# Tuning a minibinder against tRNA 2-thiouridine synthesizing protein B

The target, tRNA 2-thiouridine synthesizing protein B from Thalassotalea: MTTLHLIRDSVLINNTITLALTNLAPDDVIVLLDDGCYNVNQDFIKEIQIKVPYTQCFAIEPHMRARSLPTTNLNLISYSDLLDLLFNHNNVITWQ

The starting 88-residue minibinder: GSEKVITFAGGNVEVRIDFEKGIMEFNYRGEPSVVDISGRTRKQIVLLIIVLFPPDSLELEEELREAFYRKFSNPNVYFSAADLEDDQ

Computed backbone of the complex, before any changes:
Amino acid sequence: MTTLHLIRDSVLINNTITLALTNLAPDDVIVLLDDGCYNVNQDFIKEIQIKVPYTQCFAIEPHMRARSLPTTNLNLISYSDLLDLLFNHNNVITWQ
Amino acid sequence: GSEKVITFAGGNVEVRIDFEKGIMEFNYRGEPSVVDISGRTRKQIVLLIIVLFPPDSLELEEELREAFYRKFSNPNVYFSAADLEDDQ
Repeated sequence: MTTLHLIRDSVLINNTITLALTNLAPDDVIVLLDDGCYNVNQDFIKEIQIKVPYTQCFAIEPHMRARSLPTTNLNLISYSDLLDLLFNHNNVITWQ
Repeated sequence: GSEKVITFAGGNVEVRIDFEKGIMEFNYRGEPSVVDISGRTRKQIVLLIIVLFPPDSLELEEELREAFYRKFSNPNVYFSAADLEDDQ
């Protein structure tokens, strides 16, 4: 069973991404959105890559652009791509 | 009248849904985006909106808001795609 994890908050604000990492299985997918996009500036990417390939880690492009965050080494997706992910996963968890 | 266009705002984003054109237009903090929804069900469209925005800031139809509110506004809430599709 694969789970899609949606991360809305930065580790600098609360520990919800830490809880998501504890629950992250090898085939799971992570999407950063809203203030969760700020996690790209932390060691968060390294911790995820221990558990899943970075090819399973995404961020919402307009949300990254709105924050002027770097777009290298992270898979940016559109809202349409997000909808496809939501539709193709049996389980979705929002961490906020 | 019965409008084919729904507009609402929440947090940093404004959304316009045009069911006749089959598109959603997002404006997230000045970043515009357009999504083709001409093959999507109403529940799928609402799922995208609920996932993207805090429930407090949505002006969704009350019926749809009540159906999905508890599942998306609670951290660690678990749901499946089957909960969001009628018979899909």

The target site combined a polar patch around D34, H63 and R67 with a largely hydrophobic helical face running from Y79 to F87. All structures and binding effects here were computed, and none was tested experimentally.

Each trial mutated the binder and was compared with the baseline, the best design so far, which changed only when mutations were kept.

## The first helix and the C-terminal loop

Trial 1 made Q44->E in the binder's first helix, where glutamine rested against target F87. Predicted binding was essentially unchanged. Glutamate kept that contact, suggesting it did not depend on the amide.

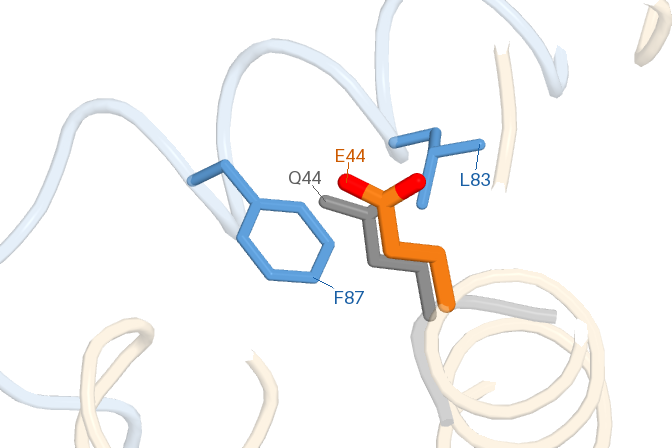
Q44->E beside target L83 and F87, with the old side chain gray, the new one orange and target residues blue. Only one of the repeated predictions is pictured each time, with dashes for its possible hydrogen bonds; the text goes by what most predictions agree on, which may be fewer bonds.

Trial 2 combined F26->E, P75->Y, N76->D and A81->V. These residues had touched target Y79, Q96, W95 and, through the backbone, N90, respectively. The variant underperformed badly in silico and had no reliable pose. Placing a charge against the Y79 ring may have been costly, but no mutation was isolated.

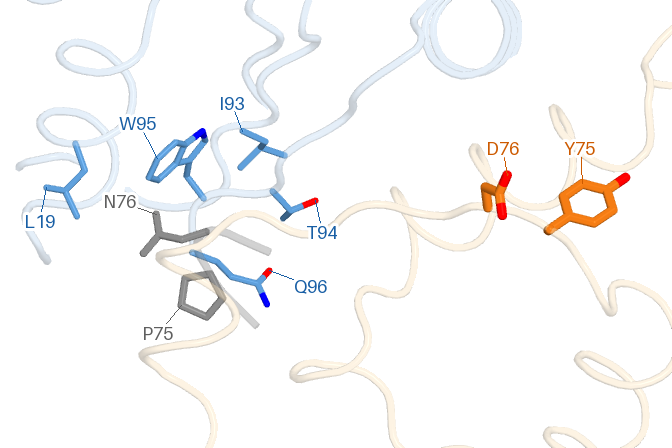
N76->D and P75->Y, overlaid on the earlier pose, near target I93, W95 and Q96.

Trial 3 tested N76->M alone, at the loop position touching target W95. The prediction was a draw. Methionine also reached target I93, and binder V77 formed a backbone hydrogen bond with target T94, without evident benefit.

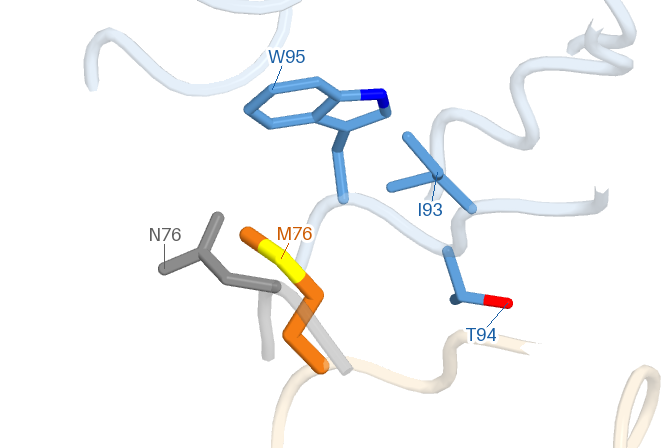
N76->M near target I93, T94 and W95, with the old binder overlaid on the new pose.

Trial 4 made I49->L at a first-helix position with no persistent target contact. It was predicted to boost binding and was kept. Leucine also stayed off the target, but binder Y28, P55 and L84 gained contacts with target D34, Q96 and F87, respectively. The benefit was probably indirect, perhaps because leucine suits helices better than branched isoleucine.

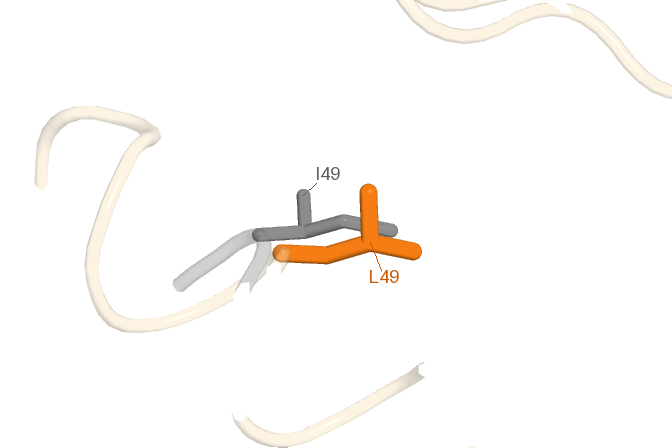
I49->L, with no target residue close enough to draw.

## The helical face and the polar patch

Trial 5 introduced E31->G, L47->Q, L48->F and L84->W. Binder E31 had lain against target P62, R65 and A66, forming a salt bridge with R65, while the three leucines covered target L82, L83, L86 and F87. The variant came out far behind in the prediction. F48 touched more of the helix, but G31 and W84 disengaged, Q47 lost target L86, and binder Y28 lost target A66 and R67. These losses probably outweighed the gain.

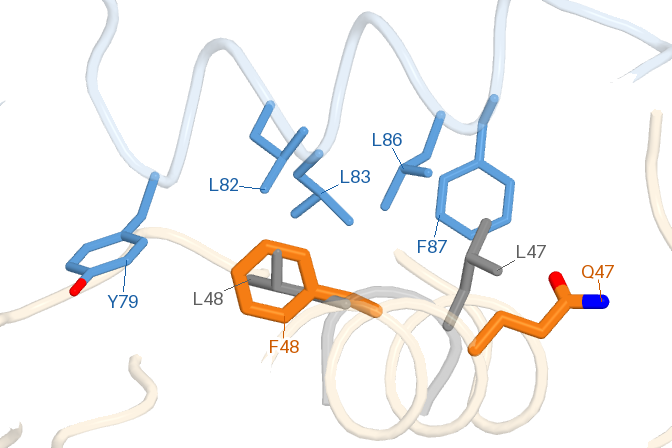
L48->F and L47->Q against target Y79, L82, L83, L86 and F87.

Trial 6 made E31->K, R40->Q, L52->K and P55->M. Binder E31 had paired with target R65, and R40 had contacted target S80, L83 and D84. L52 had rested on target Y79 and L82, and P55 on Q96. The set was expected to reduce affinity sharply, and no dependable pose emerged. Removing two salt bridges and putting lysine on a hydrophobic surface were plausible causes.

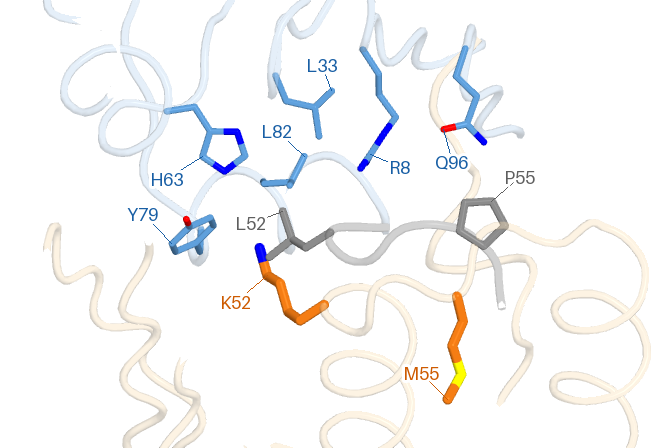
L52->K and P55->M, overlaid on the earlier pose, near target R8, Y79, L82 and Q96.

Trial 7 combined Y28->N, L47->A, Y78->W and F79->E. Binder Y28 had hydrogen-bonded to target D34 and R67 and packed against H63 and A66. L47 had touched target L86 and F87, and Y78 and F79 had lined target residues 91 to 93. Predicted binding fell steeply. N28 hydrogen-bonded to target H63 instead, A47 lost target L86, and E79 disengaged. New contacts from binder R29 and W78 apparently could not compensate.

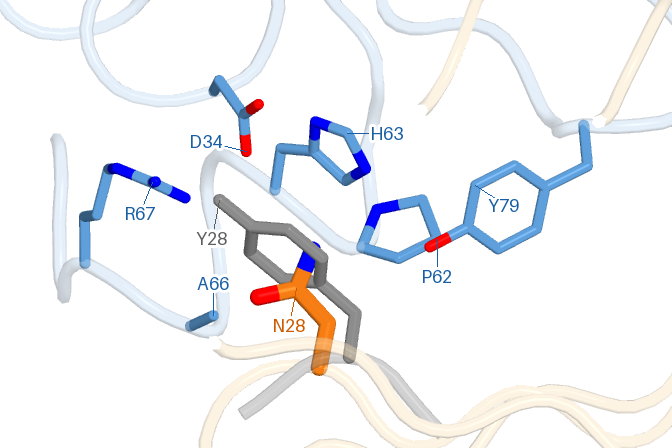
Y28->N among target D34, H63, A66 and R67.

Trial 8 made N12->F, E31->F and R40->T, replacing a residue that grazed target D34 and R67 and the salt-bridge partners of target R65 and D84. The variant strongly underperformed in silico. F12 made no lasting contact, F31 retained only target R65 and A66, and T40 merely brushed target L83. Binder Y28 also lost some packing, so the damage may have been widespread.

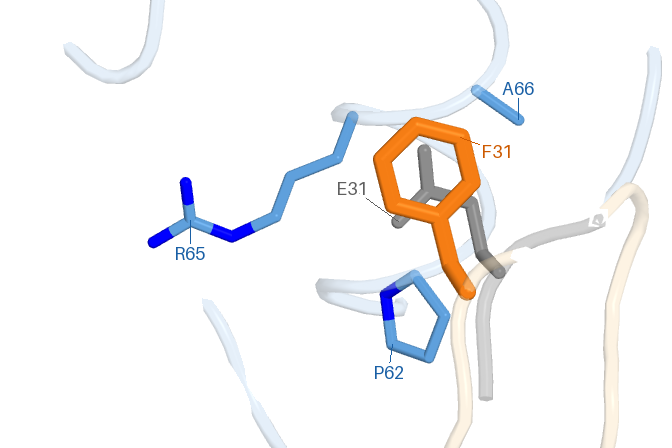
E31->F beside target P62, R65 and A66.

Trial 9 made Y28->F alone, removing the hydroxyl from the residue that hydrogen-bonded to target D34 and R67. This was predicted to diminish binding greatly, and the pose became uncertain. The hydroxyl likely anchored the ring among these charged groups.

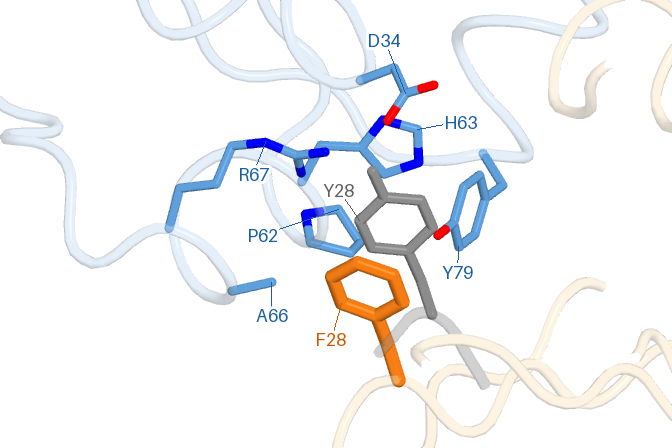
Y28->F near target D34, H63, A66 and R67.

## The binder's sheet and adjoining loops

Trial 10 made V35->I, where valine touched target Y79 and S80. The variant tied with the baseline in silico. Isoleucine made the same contacts, so its extra carbon apparently added little.

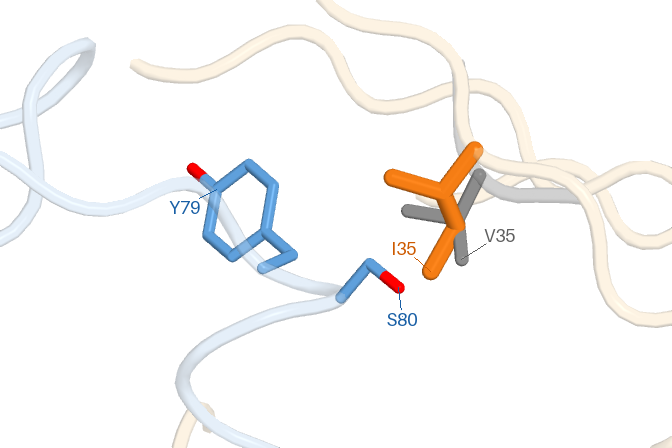
V35->I against target Y79 and S80.

Trial 11 combined F8->I, V13->M and E31->V. Only E31 had consistently touched the target, at P62, R65 and A66. The variant came out ahead in the prediction, and all three mutations were kept. M13 reached target Y79, I8 stayed off the interface, and V31 packed against target P62 and A66. Hydrophobic packing may have helped, and the R65 salt bridge was dispensable in this combination.

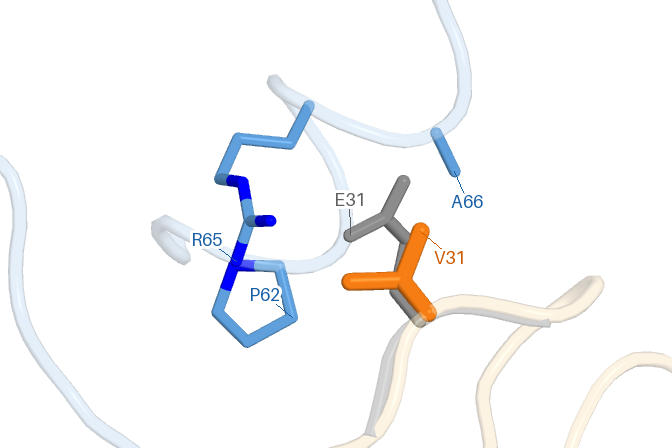
E31->V beside target P62, R65 and A66.

Trial 12 made P32->E at a strand position with no regular target contact. Expected affinity hardly moved. Glutamate only skimmed target R65, probably too loosely for their opposite charges to matter.

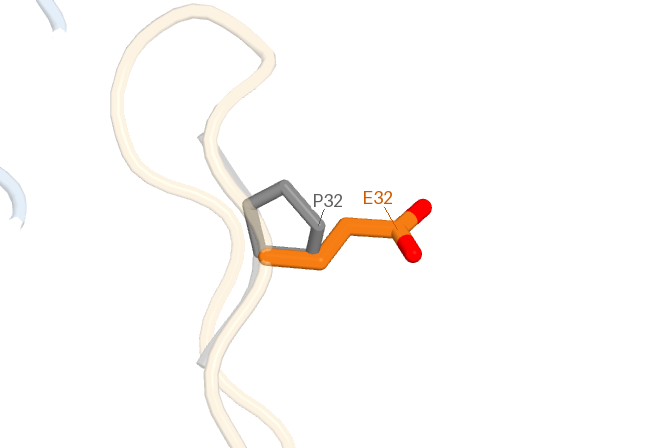
P32->E, with no target residue within drawing range.

Trial 13 made R40->K, N76->D and Y78->N. Binder R40 had engaged target S80, L83 and D84, N76 had touched target W95, and Y78 had grazed target residues 91 to 93. The variant finished level in the prediction. K40 kept only target L83, while D76 and N78 disengaged. Neither these loop contacts nor arginine's polar bonds appeared essential.

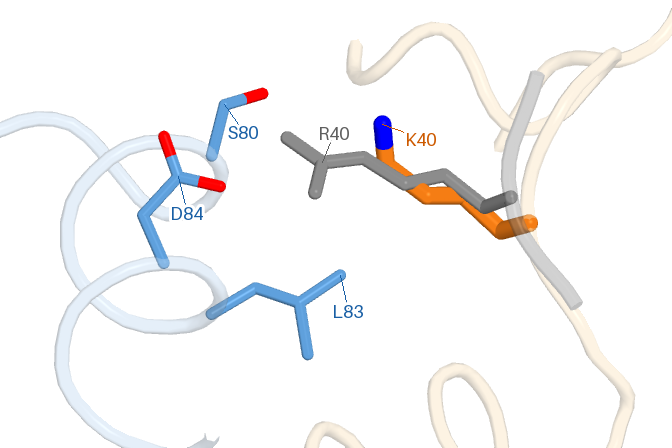
R40->K near target S80, L83 and D84.

Trial 14 tested T7->R on the binder's first strand, which had no steady target contact at this position. The mutation was expected to reduce affinity severely. Arginine made none either, yet binder N12 lost a hydrogen bond to target D34, Y28 lost packing there, and M13 left target Y79. Binder R29 gained a salt bridge with target D35. A disturbed sheet could explain this, though the contacts did not establish the cause.

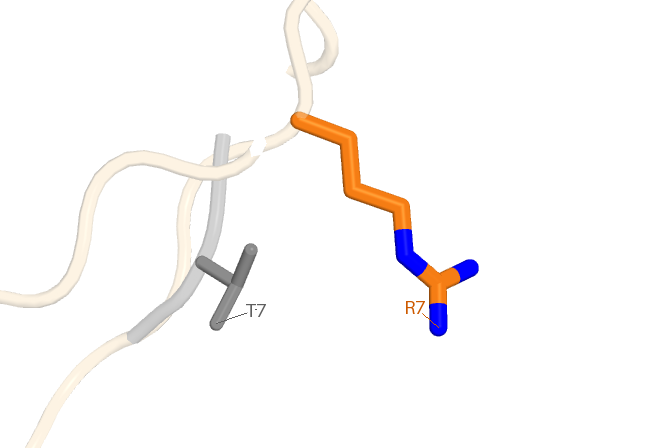
T7->R, with the old binder overlaid on the new pose and no target residue close enough to draw.

## The polar patch and the surroundings of target Y79

Trial 15 combined Y28->N, R40->N, L52->W and P55->T. Binder Y28 had occupied the polar patch, and R40 had paired with target D84. L52 had touched target R8, Y79 and L82, and P55 target Q96. The variant fell far behind in the prediction, with no trustworthy pose. Losing the tyrosine was a likely contributor, and bulky tryptophan may have added crowding.

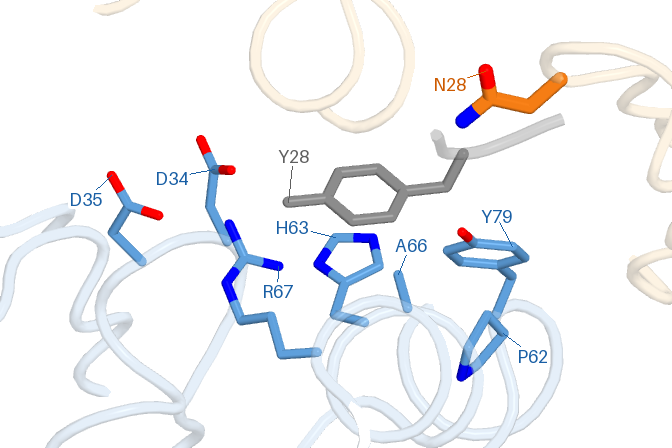
Y28->N, overlaid on the earlier pose, near target D34, H63, A66 and R67.

Trial 16 made Y28->F, P54->Q and N76->R. Binder Y28 had hydrogen-bonded to target D34 and R67, P54 had brushed target R8, and N76 had touched target W95. The set was predicted to diminish binding. Q54 packed against target R8 and hydrogen-bonded to Q96, while R76 disengaged. F28 still lay against target H63, A66 and R67 but lacked both hydrogen bonds, again pointing to the hydroxyl.

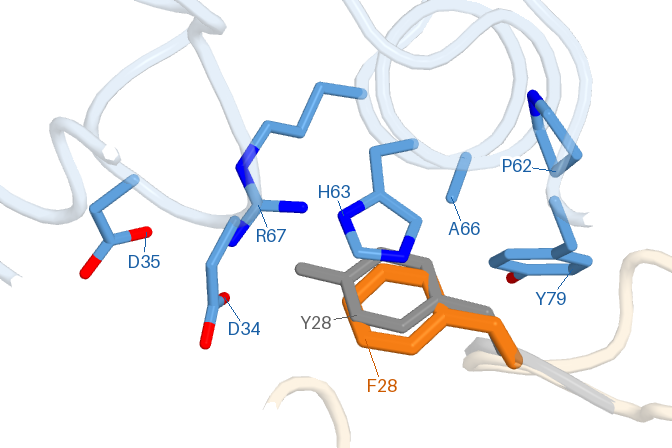
Y28->F among target D34, H63, A66 and R67.

Trial 17 introduced F26->I, D56->K, L60->A and Y78->G. Binder F26 had rested on target Y79, Y78 had grazed target residues 91 to 93, and the other two had no stable contact. The variant outperformed the baseline in silico, and all four mutations were kept. I26 retained target Y79, while the other three stayed off the target. The pose shifted, bringing binder P54 onto target R8 at the cost of contacts from binder N12, M13 and L52. These changes did not readily explain the gain.

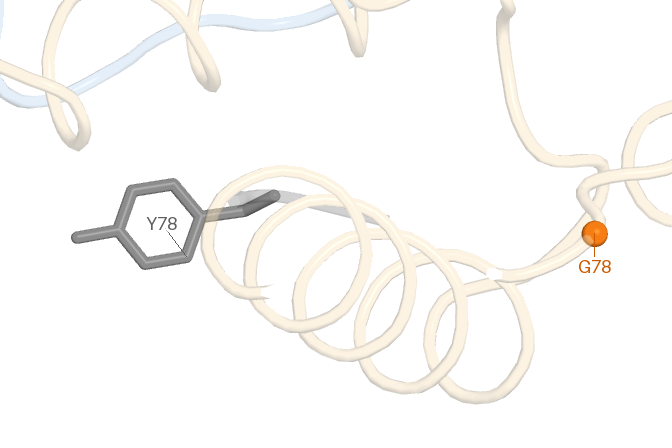
Y78->G, with the old binder overlaid on the new pose and no target residue in range.

Trial 18 made Y28->D, replacing the ring that spanned target D34, H63, A66 and R67. The variant underperformed in silico. Aspartate formed a salt bridge with target R67, and binder R29 gained one with target D35. Charge pairing apparently could not replace tyrosine's combination of packing and hydrogen bonding.

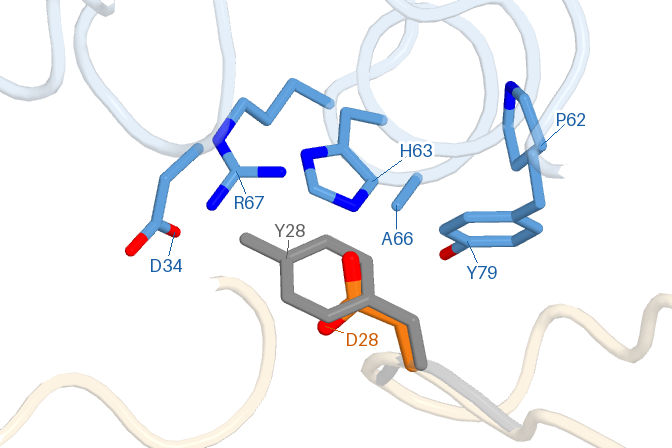
Y28->D near target D34, H63, A66 and R67.

## The interface as a whole

The best design came from trial 17: GSEKVITIAGGNMEVRIDFEKGIMEINYRGVPSVVDISGRTRKQIVLLLIVLFPPKSLEAEEELREAFYRKFSNPNVGFSAADLEDDQ

It carried F8->I, V13->M, F26->I, E31->V, I49->L, D56->K, L60->A and Y78->G. It had a confidently modeled interface and came out far ahead of the starting design in the prediction.

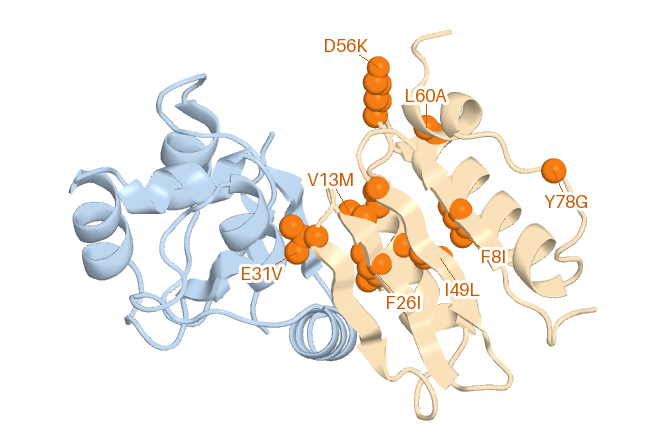
The final complex, with the target pale blue, the binder pale orange and mutated side chains as orange spheres.

The predictions favored tyrosine at binder position 28, its ring against target H63 and A66 and its hydroxyl available to D34 and R67. Every variant replacing it fell behind. They also favored hydrophobic side chains at binder 26, 35, 47, 48, 51 and 52, covering the target's Y79 to F87 face, although the evidence against polar replacements came only from combined mutations.

Compact valine suited binder 31 beside target P62 and A66, and either arginine or lysine was tolerated at 40 beside target L83. Away from the target, leucine was preferred to isoleucine at 49. The binder's C-terminal contacts, absent from the final interface, appeared optional. The predictions argued against arginine at binder 7, charges on the hydrophobic face, and trading Y28 for a salt bridge.